The target is a four helix bundle protein from unclassified Candidatus Saccharibacteria.

Target sequence: MNISQIKAQKLEDRMMVFAVSCIDLARNTSKTAENKVILNQLVRAASSVGANYTEANNAISKLDFRNKLYIAKKEAEESRYWLRLLGMSNPEVETAELVNESTELLLILQKSVSTLKNGN

Starting minibinder: MSAVRRILRLLHKLYRLSARAEFIAEETGAGADMAGEQRATMKEAKKTLRQLIKTIKTGGLSPQQTRNFRQKKVNLVEVFALYDPDLEKFRNR

Backbone model:
Amino acid sequence: MNISQIKAQKLEDRMMVFAVSCIDLARNTSKTAENKVILNQLVRAASSVGANYTEANNAISKLDFRNKLYIAKKEAEESRYWLRLLGMSNPEVETAELVNESTELLLILQKSVSTLKNGN
Amino acid sequence: MSAVRRILRLLHKLYRLSARAEFIAEETGAGADMAGEQRATMKEAKKTLRQLIKTIKTGGLSPQQTRNFRQKKVNLVEVFALYDPDLEKFRNR
């Protein structure tokens, strides 16, 4: 693999580890009715970050790549929202590390989207 | 803490260290003198890799979990080796 492929694979893996970490958090959170809603949304959003990023890396065109990357960014934003809501409504649930990770993924994706301005 | 959760935390740390190594390399290419920071980053990466390798071996994981976590470790080693070839020693450990 070339350097670009090595870095892309590392980021894909990082996003997979983020999703697995959110699933692990969900497994260890009490299943009140309201928590079931929050956790379902968190797991959907968190798993979608890596899924869309992987699709971006297999994109046929620069436009398709940029669109998939933007979706991955939005899913990272949404994951952060659900993690914050979970932590605010469940003081015993430790969310700080995953809030930080979702913020880092969001910033990485935001930088990548901004670099691709003008559709090139 | 379960072995899986500890592995996930070690992987998160390694991803952050790899991003720091890349940032430092970019700044060095732009003229900054950050050699000390890069050495410190690689020292911490080696320490964390040793912890990760031990936890995967001793964690009572399924064969599928072991393969998956080892592959992620290998992919991280490939990134670190771009900045410090000594990290290649962790590829097959």
């Amino acid at each position: 693999m070339n350097i670009s492929q090595i870095k892309a694979q590392k980021l894909e893996d990082r996003m997979m580890v983020f999703a697995v970490s959110c699933i692990d958090l969900a497994r260890n959170t009490s299943k009140t009715a309201e928590n079931k809603v929050i956790l379902n949304q968190l797991v959907r959003a968190a798993s979608s970050v890596g899924a869309n990023y992987t699709e971006a890396n297999n994109a046929i065109s620069k436009l398709d790549f940029r669109n998939k990357l933007y979706i991955a960014k939005k899913e990272a934003e949404e994951s952060r929202y659900w993690l914050r809501l979970l932590g605010m409504s469940n003081p015993e649930v430790e969310t700080a590390e995953l809030v930080n990770e979702s913020t880092e993924l969001l910033l990485i994706l935001q930088k990548s989207v901004s670099t691709l301005k003008n559709g090139n | 803490m379960s072995a899986v959760r500890r592995i996930l935390r070690l992987l998160h740390k390694l991803y952050r260290l790899s991003a720091r190594a890349e940032f430092i390399a970019e700044e060095t290419g732009a003229g900054a003198d950050m050699a000390g920071e890069q050495r410190a980053t690689m020292k911490e990466a080696k320490k964390t890799l040793r912890q990760l390798i031990k936890t995967i071996k001793t964690g009572g994981l399924s064969p599928q979990q072991t393969r998956n976590f080892r592959q992620k470790k290998v992919n991280l080693v490939e990134v670190f080796a771009l900045y410090d070839p000594d990290l290649e020693k962790f590829r097959n450990r």

All structures and changes in binding described here were computed, not measured.

The first mutant was R16L, in the binder's first helix, where the arginine lay against the target's E104. Carrying R16L, the binder was predicted to bind far worse than the starting design. The model could not place it reliably on the target. Leucine may have been a poor fit because it put a purely hydrophobic group beside an acidic residue.

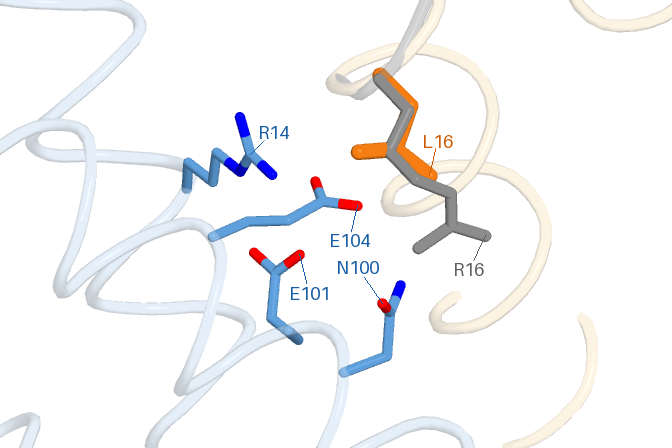
R16L laid onto the earlier pose near target R14, N100, E101 and E104, with the old side chain gray, the new one orange and target residues blue. Here and below, any dashes link polar atoms that lie close in one sampled model; the description keeps to bonds found in a majority of the models.

R16P replaced the same arginine beside target E104 with proline. Per the model, binding fell sharply relative to the starting design. The docking was again uncertain. Besides removing the charge, proline lacks the backbone NH that a helix needs, so it may have distorted the binding surface.

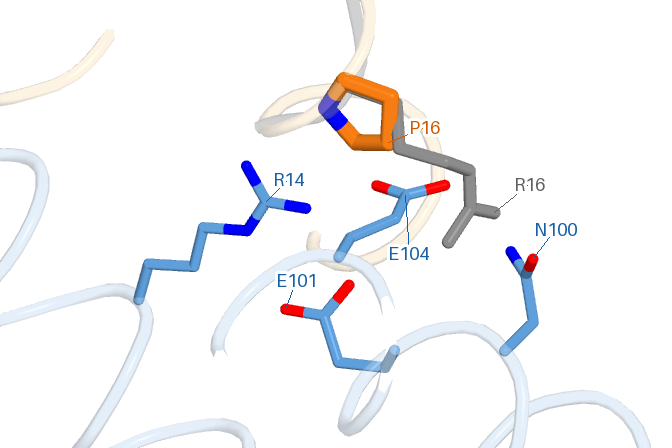
R16P laid onto the earlier pose near target R14, E101 and E104.

R16N offered target E104 a short, neutral, polar neighbor in place of arginine. This swap was predicted to be detrimental to binding. The asparagine hydrogen-bonded to target R14 instead, and binder E22 no longer packed against target K7. Taken together, these swaps suggested that length or positive charge was useful here, with a polar residue the milder loss.

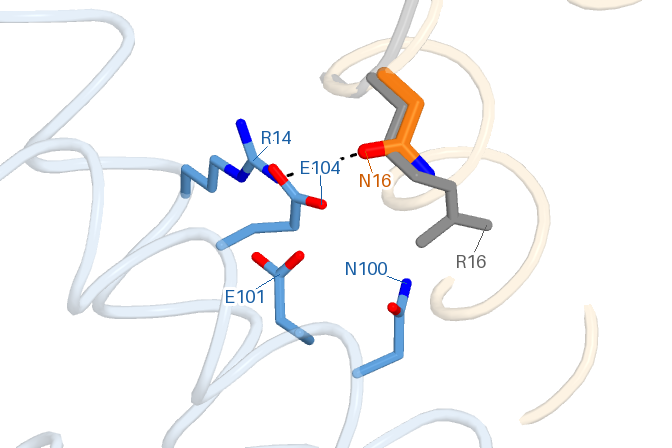
R16N with target R14, E101 and E104.

L8I altered a first-helix leucine that rested on target V20 and S21. Introduced into this binder, it was a large setback for predicted binding. No dependable binding mode emerged. Isoleucine is as hydrophobic as leucine but branches closer to the backbone, so shape probably mattered.

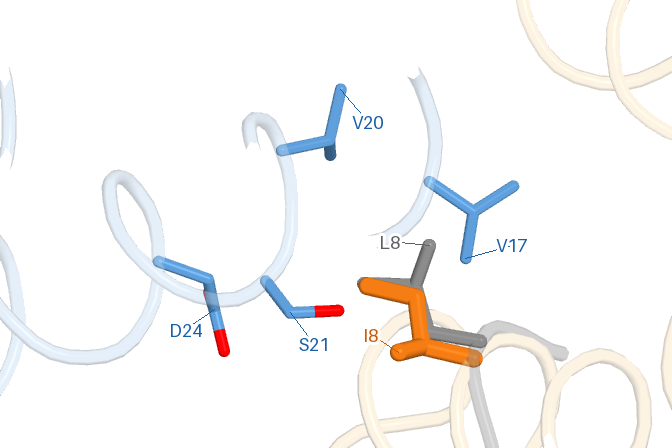
L8I with target V17, V20, S21 and D24.

V79D put an acid in the binder's third helix, where valine leaned on target K10. The modelled complex held together much less tightly than the starting one. Although aspartate could in principle pair with the lysine, the model found no convincing arrangement. The site may favor a nonpolar group against the lysine's carbon chain, where a charge would be costly to bury.

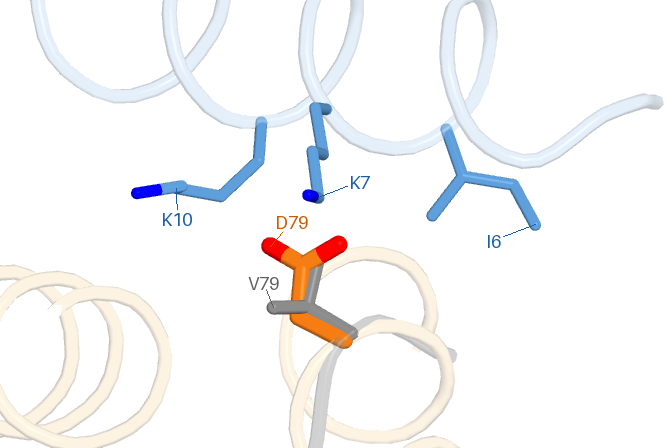
V79D laid onto the earlier pose near target I6, K7 and K10.

R5S shortened a first-helix arginine that formed a salt bridge with target D24 and a hydrogen bond with target N28. With this swap, the binder was expected to bind better than the starting design, and the mutant became the current lead. Serine hydrogen-bonded to D24, and binder L8 now reached that aspartate too. The smaller side chain may have let the helix settle closer, outweighing the lost salt bridge.

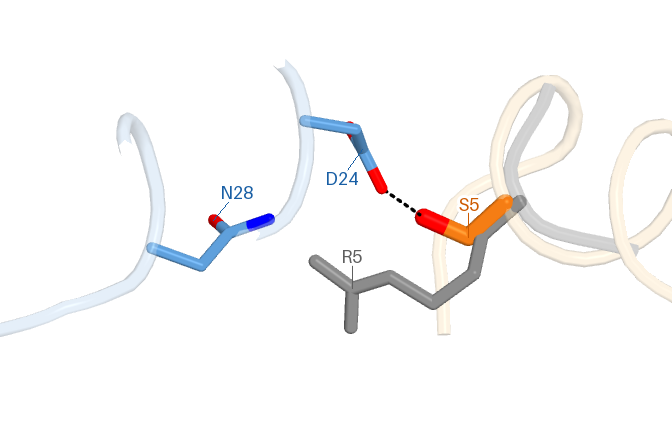
R5S with target D24 and N28.

S5Y+E78I changed both the serine bonded to target D24 and a third-helix glutamate that grazed target M1 and I6. Computed binding dropped far below that of the current lead. Isoleucine settled against I6, but tyrosine only brushed D24. Binder L8 lost its contact with D24, and binder E22 its salt bridge to target K7. Restoring bulk at position 5 may have undone the closer fit, though the swaps were not tested separately.

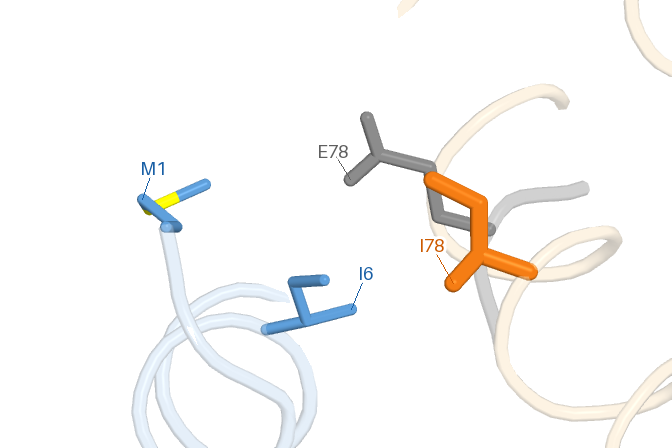
E78I, from S5Y+E78I, with target M1 and I6.

E22D+L76I shortened the first-helix glutamate paired with target K7 and reshaped a third-helix leucine that only skimmed target K10 in the current lead. The pair was predicted to be neutral for binding and was not kept. Aspartate formed salt bridges with K7 and K10, and isoleucine pressed against K10. Binder N75 also packed against target D13, and binder Y83 hydrogen-bonded to K7. The added contacts did not explain the unchanged outcome.

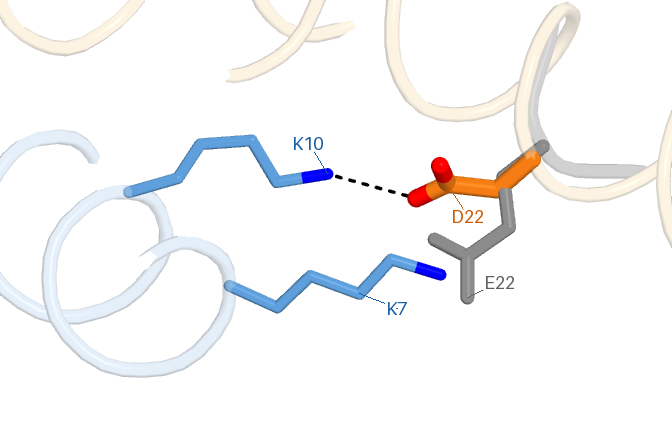
E22D, from E22D+L76I, with target K7 and K10.

H12W+E22L made two swaps in the first helix. The histidine had touched target V17, S21 and E101 and hydrogen-bonded to S21, while the glutamate had paired with target K7. Together the swaps were a severe setback in the model. The mutant had no trustworthy placement. Tryptophan may have crowded its site, and leucine could not form a salt bridge, but their shares of the loss were unknown.

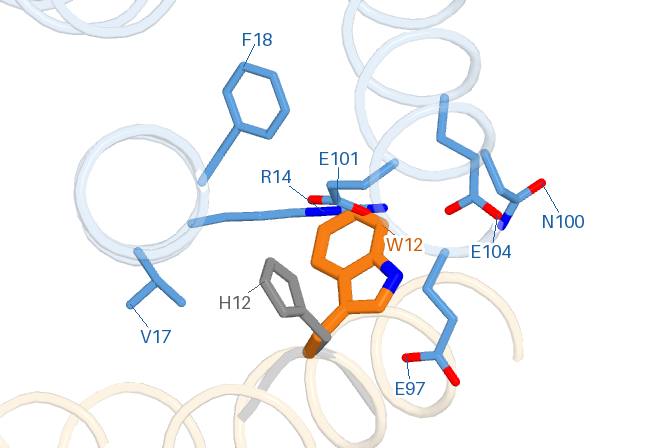
H12W, from H12W+E22L, laid onto the earlier pose near target V17, E97 and E101.

H12Y changed only the histidine that sat among target V17, S21 and E101. The resulting complex was predicted to be far weaker than that of the current lead. Its geometry remained unresolved. As with tryptophan, a larger rigid ring probably fitted poorly where histidine had bonded to S21.

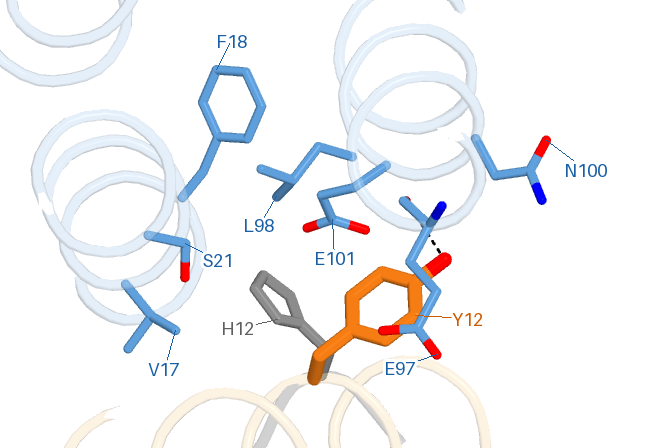
H12Y with target V17, S21, E97 and E101.

H12R replaced that histidine, and its hydrogen bond to target S21, with a long, basic side chain. Carrying H12R, the binder was predicted to bind better, and this mutant became the current lead. Arginine preserved the bond to S21, lay against target L98 and formed a salt bridge with target E97. Binder K72 also gained a salt bridge to target D13. Unlike the large rings, a flexible chain could presumably thread into the site and bring positive charge to its acidic edge.

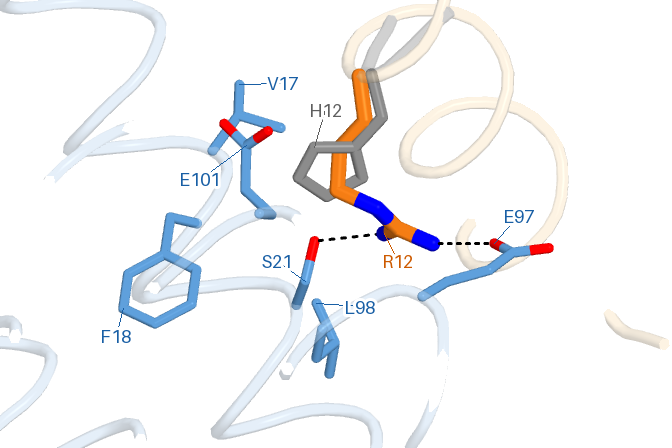
H12R with target S21, E97, L98 and E101.

S18Q lengthened a first-helix serine that hydrogen-bonded to target K10. Per the model, binding declined steeply from the current lead. Glutamine touched K10 without the hydrogen bond, and binder Y15 lost its contact with that lysine. New contacts from binder R9 to target E97 and from binder E22 to K10 did not compensate. The longer side chain may have displaced the lysine from a favorable position.

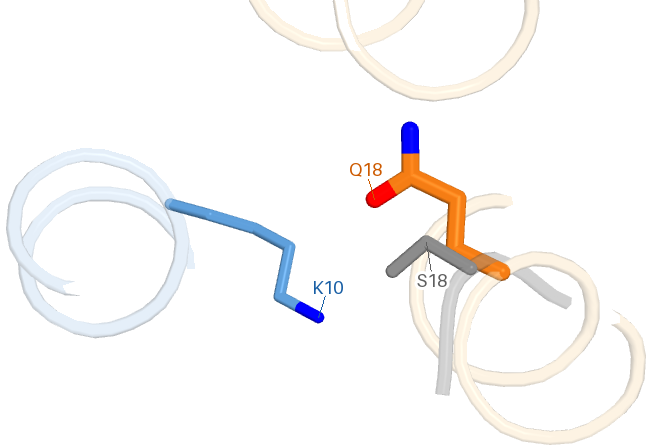
S18Q with target K10.

L82K introduced a charge where a third-helix leucine rested against target I3. It was predicted to be highly detrimental to binding. The lysine found no lasting partner, and binder E22 switched its salt bridge from target K7 to K10. The swap likely sacrificed a hydrophobic contact while adding positive charge near an already basic stretch of the target.

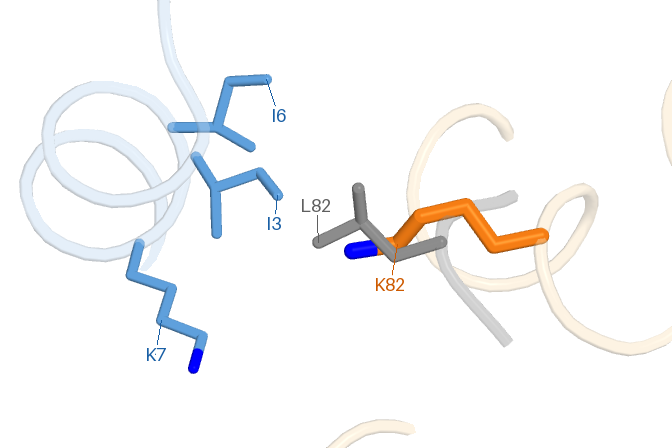
L82K with target I3, I6 and K7.

A19D+V79A changed a first-helix alanine that lightly touched target K10 and R14, along with the valine that now lay against target I6 and K10. The combination improved predicted binding and became the current lead. Aspartate formed salt bridges with K10 and R14, while the new alanine still touched K10. Binder S18 and L76 packed against K10 as well, and binder N75 against target Q9. Binder R16 lost its contact with target E104, and binder K72 its salt bridge to target D13. Charge pairing or a snugger fit around K10 could have helped, but neither swap was tried alone.

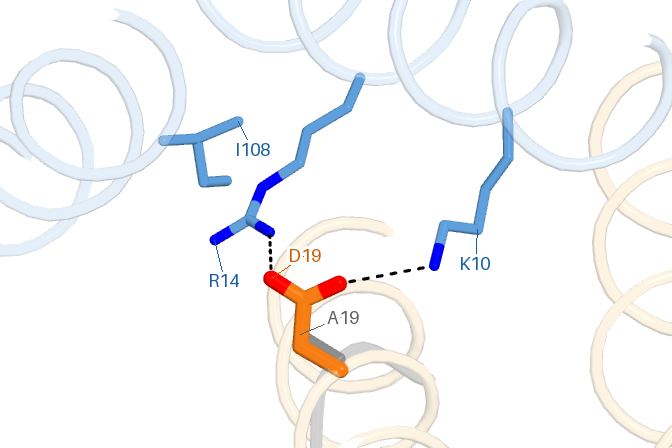
A19D, from A19D+V79A, with target K10, R14 and I108.

E78K reversed the charge of the glutamate that now rested on target I6. The modelled complex was about as tight as that of the current lead, which stayed in place. Lysine made only glancing contact with target M1 and I6, suggesting that this position contributed little.

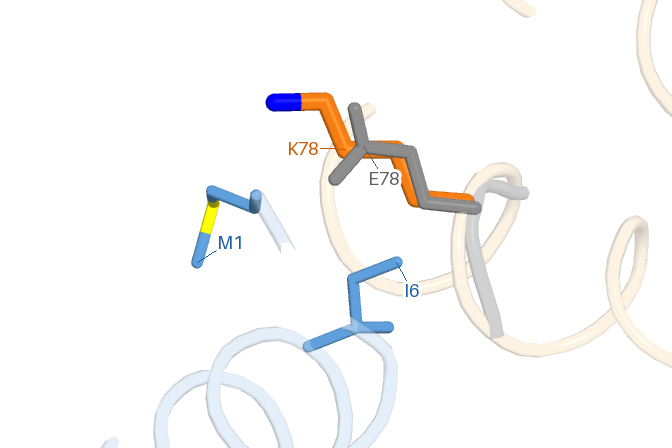
E78K with target M1 and I6.

D19N removed the charge from the aspartate paired with target K10 and R14. With this swap, the binder was expected to bind much like the current lead, so aspartate was retained. Asparagine merely brushed target K10, R14 and I108. The salt bridges thus appeared dispensable, a reason not to credit them with the earlier gain.

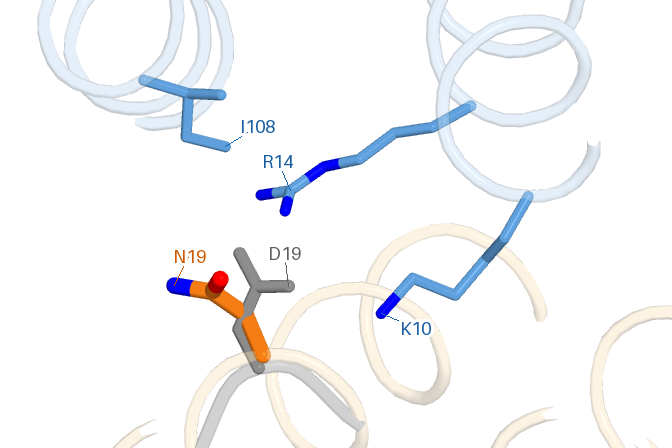
D19N with target K10, R14 and I108.

L8F enlarged the leucine that lay against target V20 and D24. Computed binding moved downward relative to the current lead. Phenylalanine touched target V17 and V20 but no longer D24. As with isoleucine, hydrophobicity alone seemed insufficient without leucine's shape.

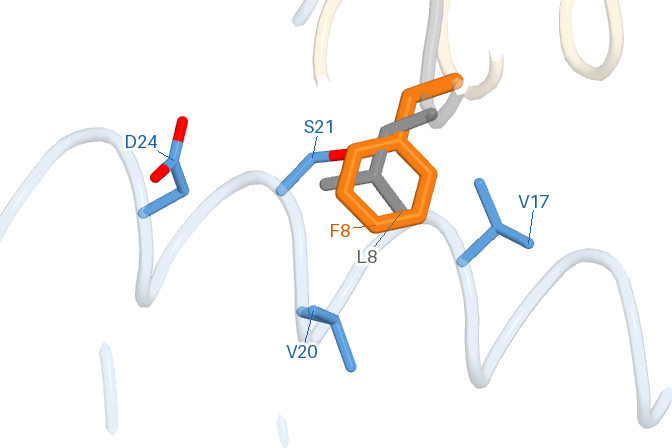
L8F with target V17, V20, S21 and D24.

E78H put a ring in place of the glutamate against target I6. It was predicted to be neutral for binding and was not carried forward. Histidine kept the contact with I6, consistent with a tolerant position at the rim of the interface.

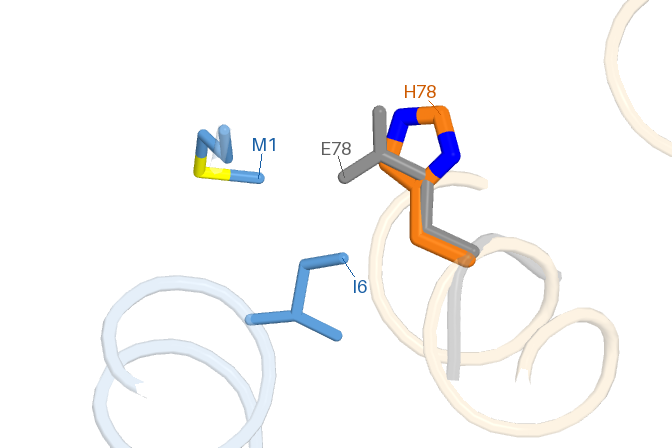
E78H with target M1 and I6.

The best design overall carried R5S+H12R+A19D+V79A. It was predicted to bind far better than the starting design, with a confidently modelled interface.

Final sequence: MSAVSRILRLLRKLYRLSDRAEFIAEETGAGADMAGEQRATMKEAKKTLRQLIKTIKTGGLSPQQTRNFRQKKVNLVEAFALYDPDLEKFRNR

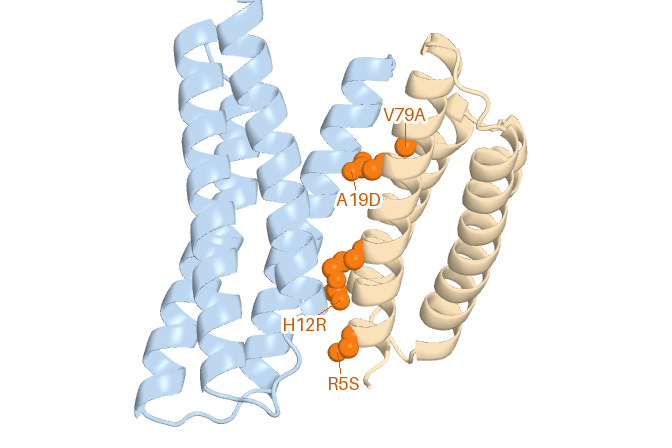
The whole final complex, with the target pale blue, the binder pale orange and the side chains that differ from the start as orange spheres.

The predictions favored a binder that gripped this target with its first and third helices. In the first helix, they favored a small serine at position 5 for target D24, leucine at 8 against target V20, and a flexible, basic arginine at 12 reaching target S21 and E97. Arginine also fared best at 16, although its contact with target E104 did not persist. Binder R9, L11, Y15, K72 and N75 supplied further contacts, chiefly to target E97, V17 and D13, but were never varied.

Around target K7, K10 and R14, the predictions favored a small hydrogen-bonding residue at binder position 18 and accepted aspartate or asparagine at 19. An acid at 22 accompanied every lead, though it was never changed alone. The third helix did best with a small nonpolar residue at 79 and leucine at 82 against target I3, while 78 tolerated glutamate, lysine or histidine.

The model disfavored larger aromatic rings at binder positions 8 and 12, isoleucine at 8, leucine, proline or asparagine at 16, glutamine at 18, aspartate at 79, lysine at 82, and possibly bulk at 5. Across these mutants, side chains of fitting size and shape seemed to matter more to predicted binding than extra salt bridges.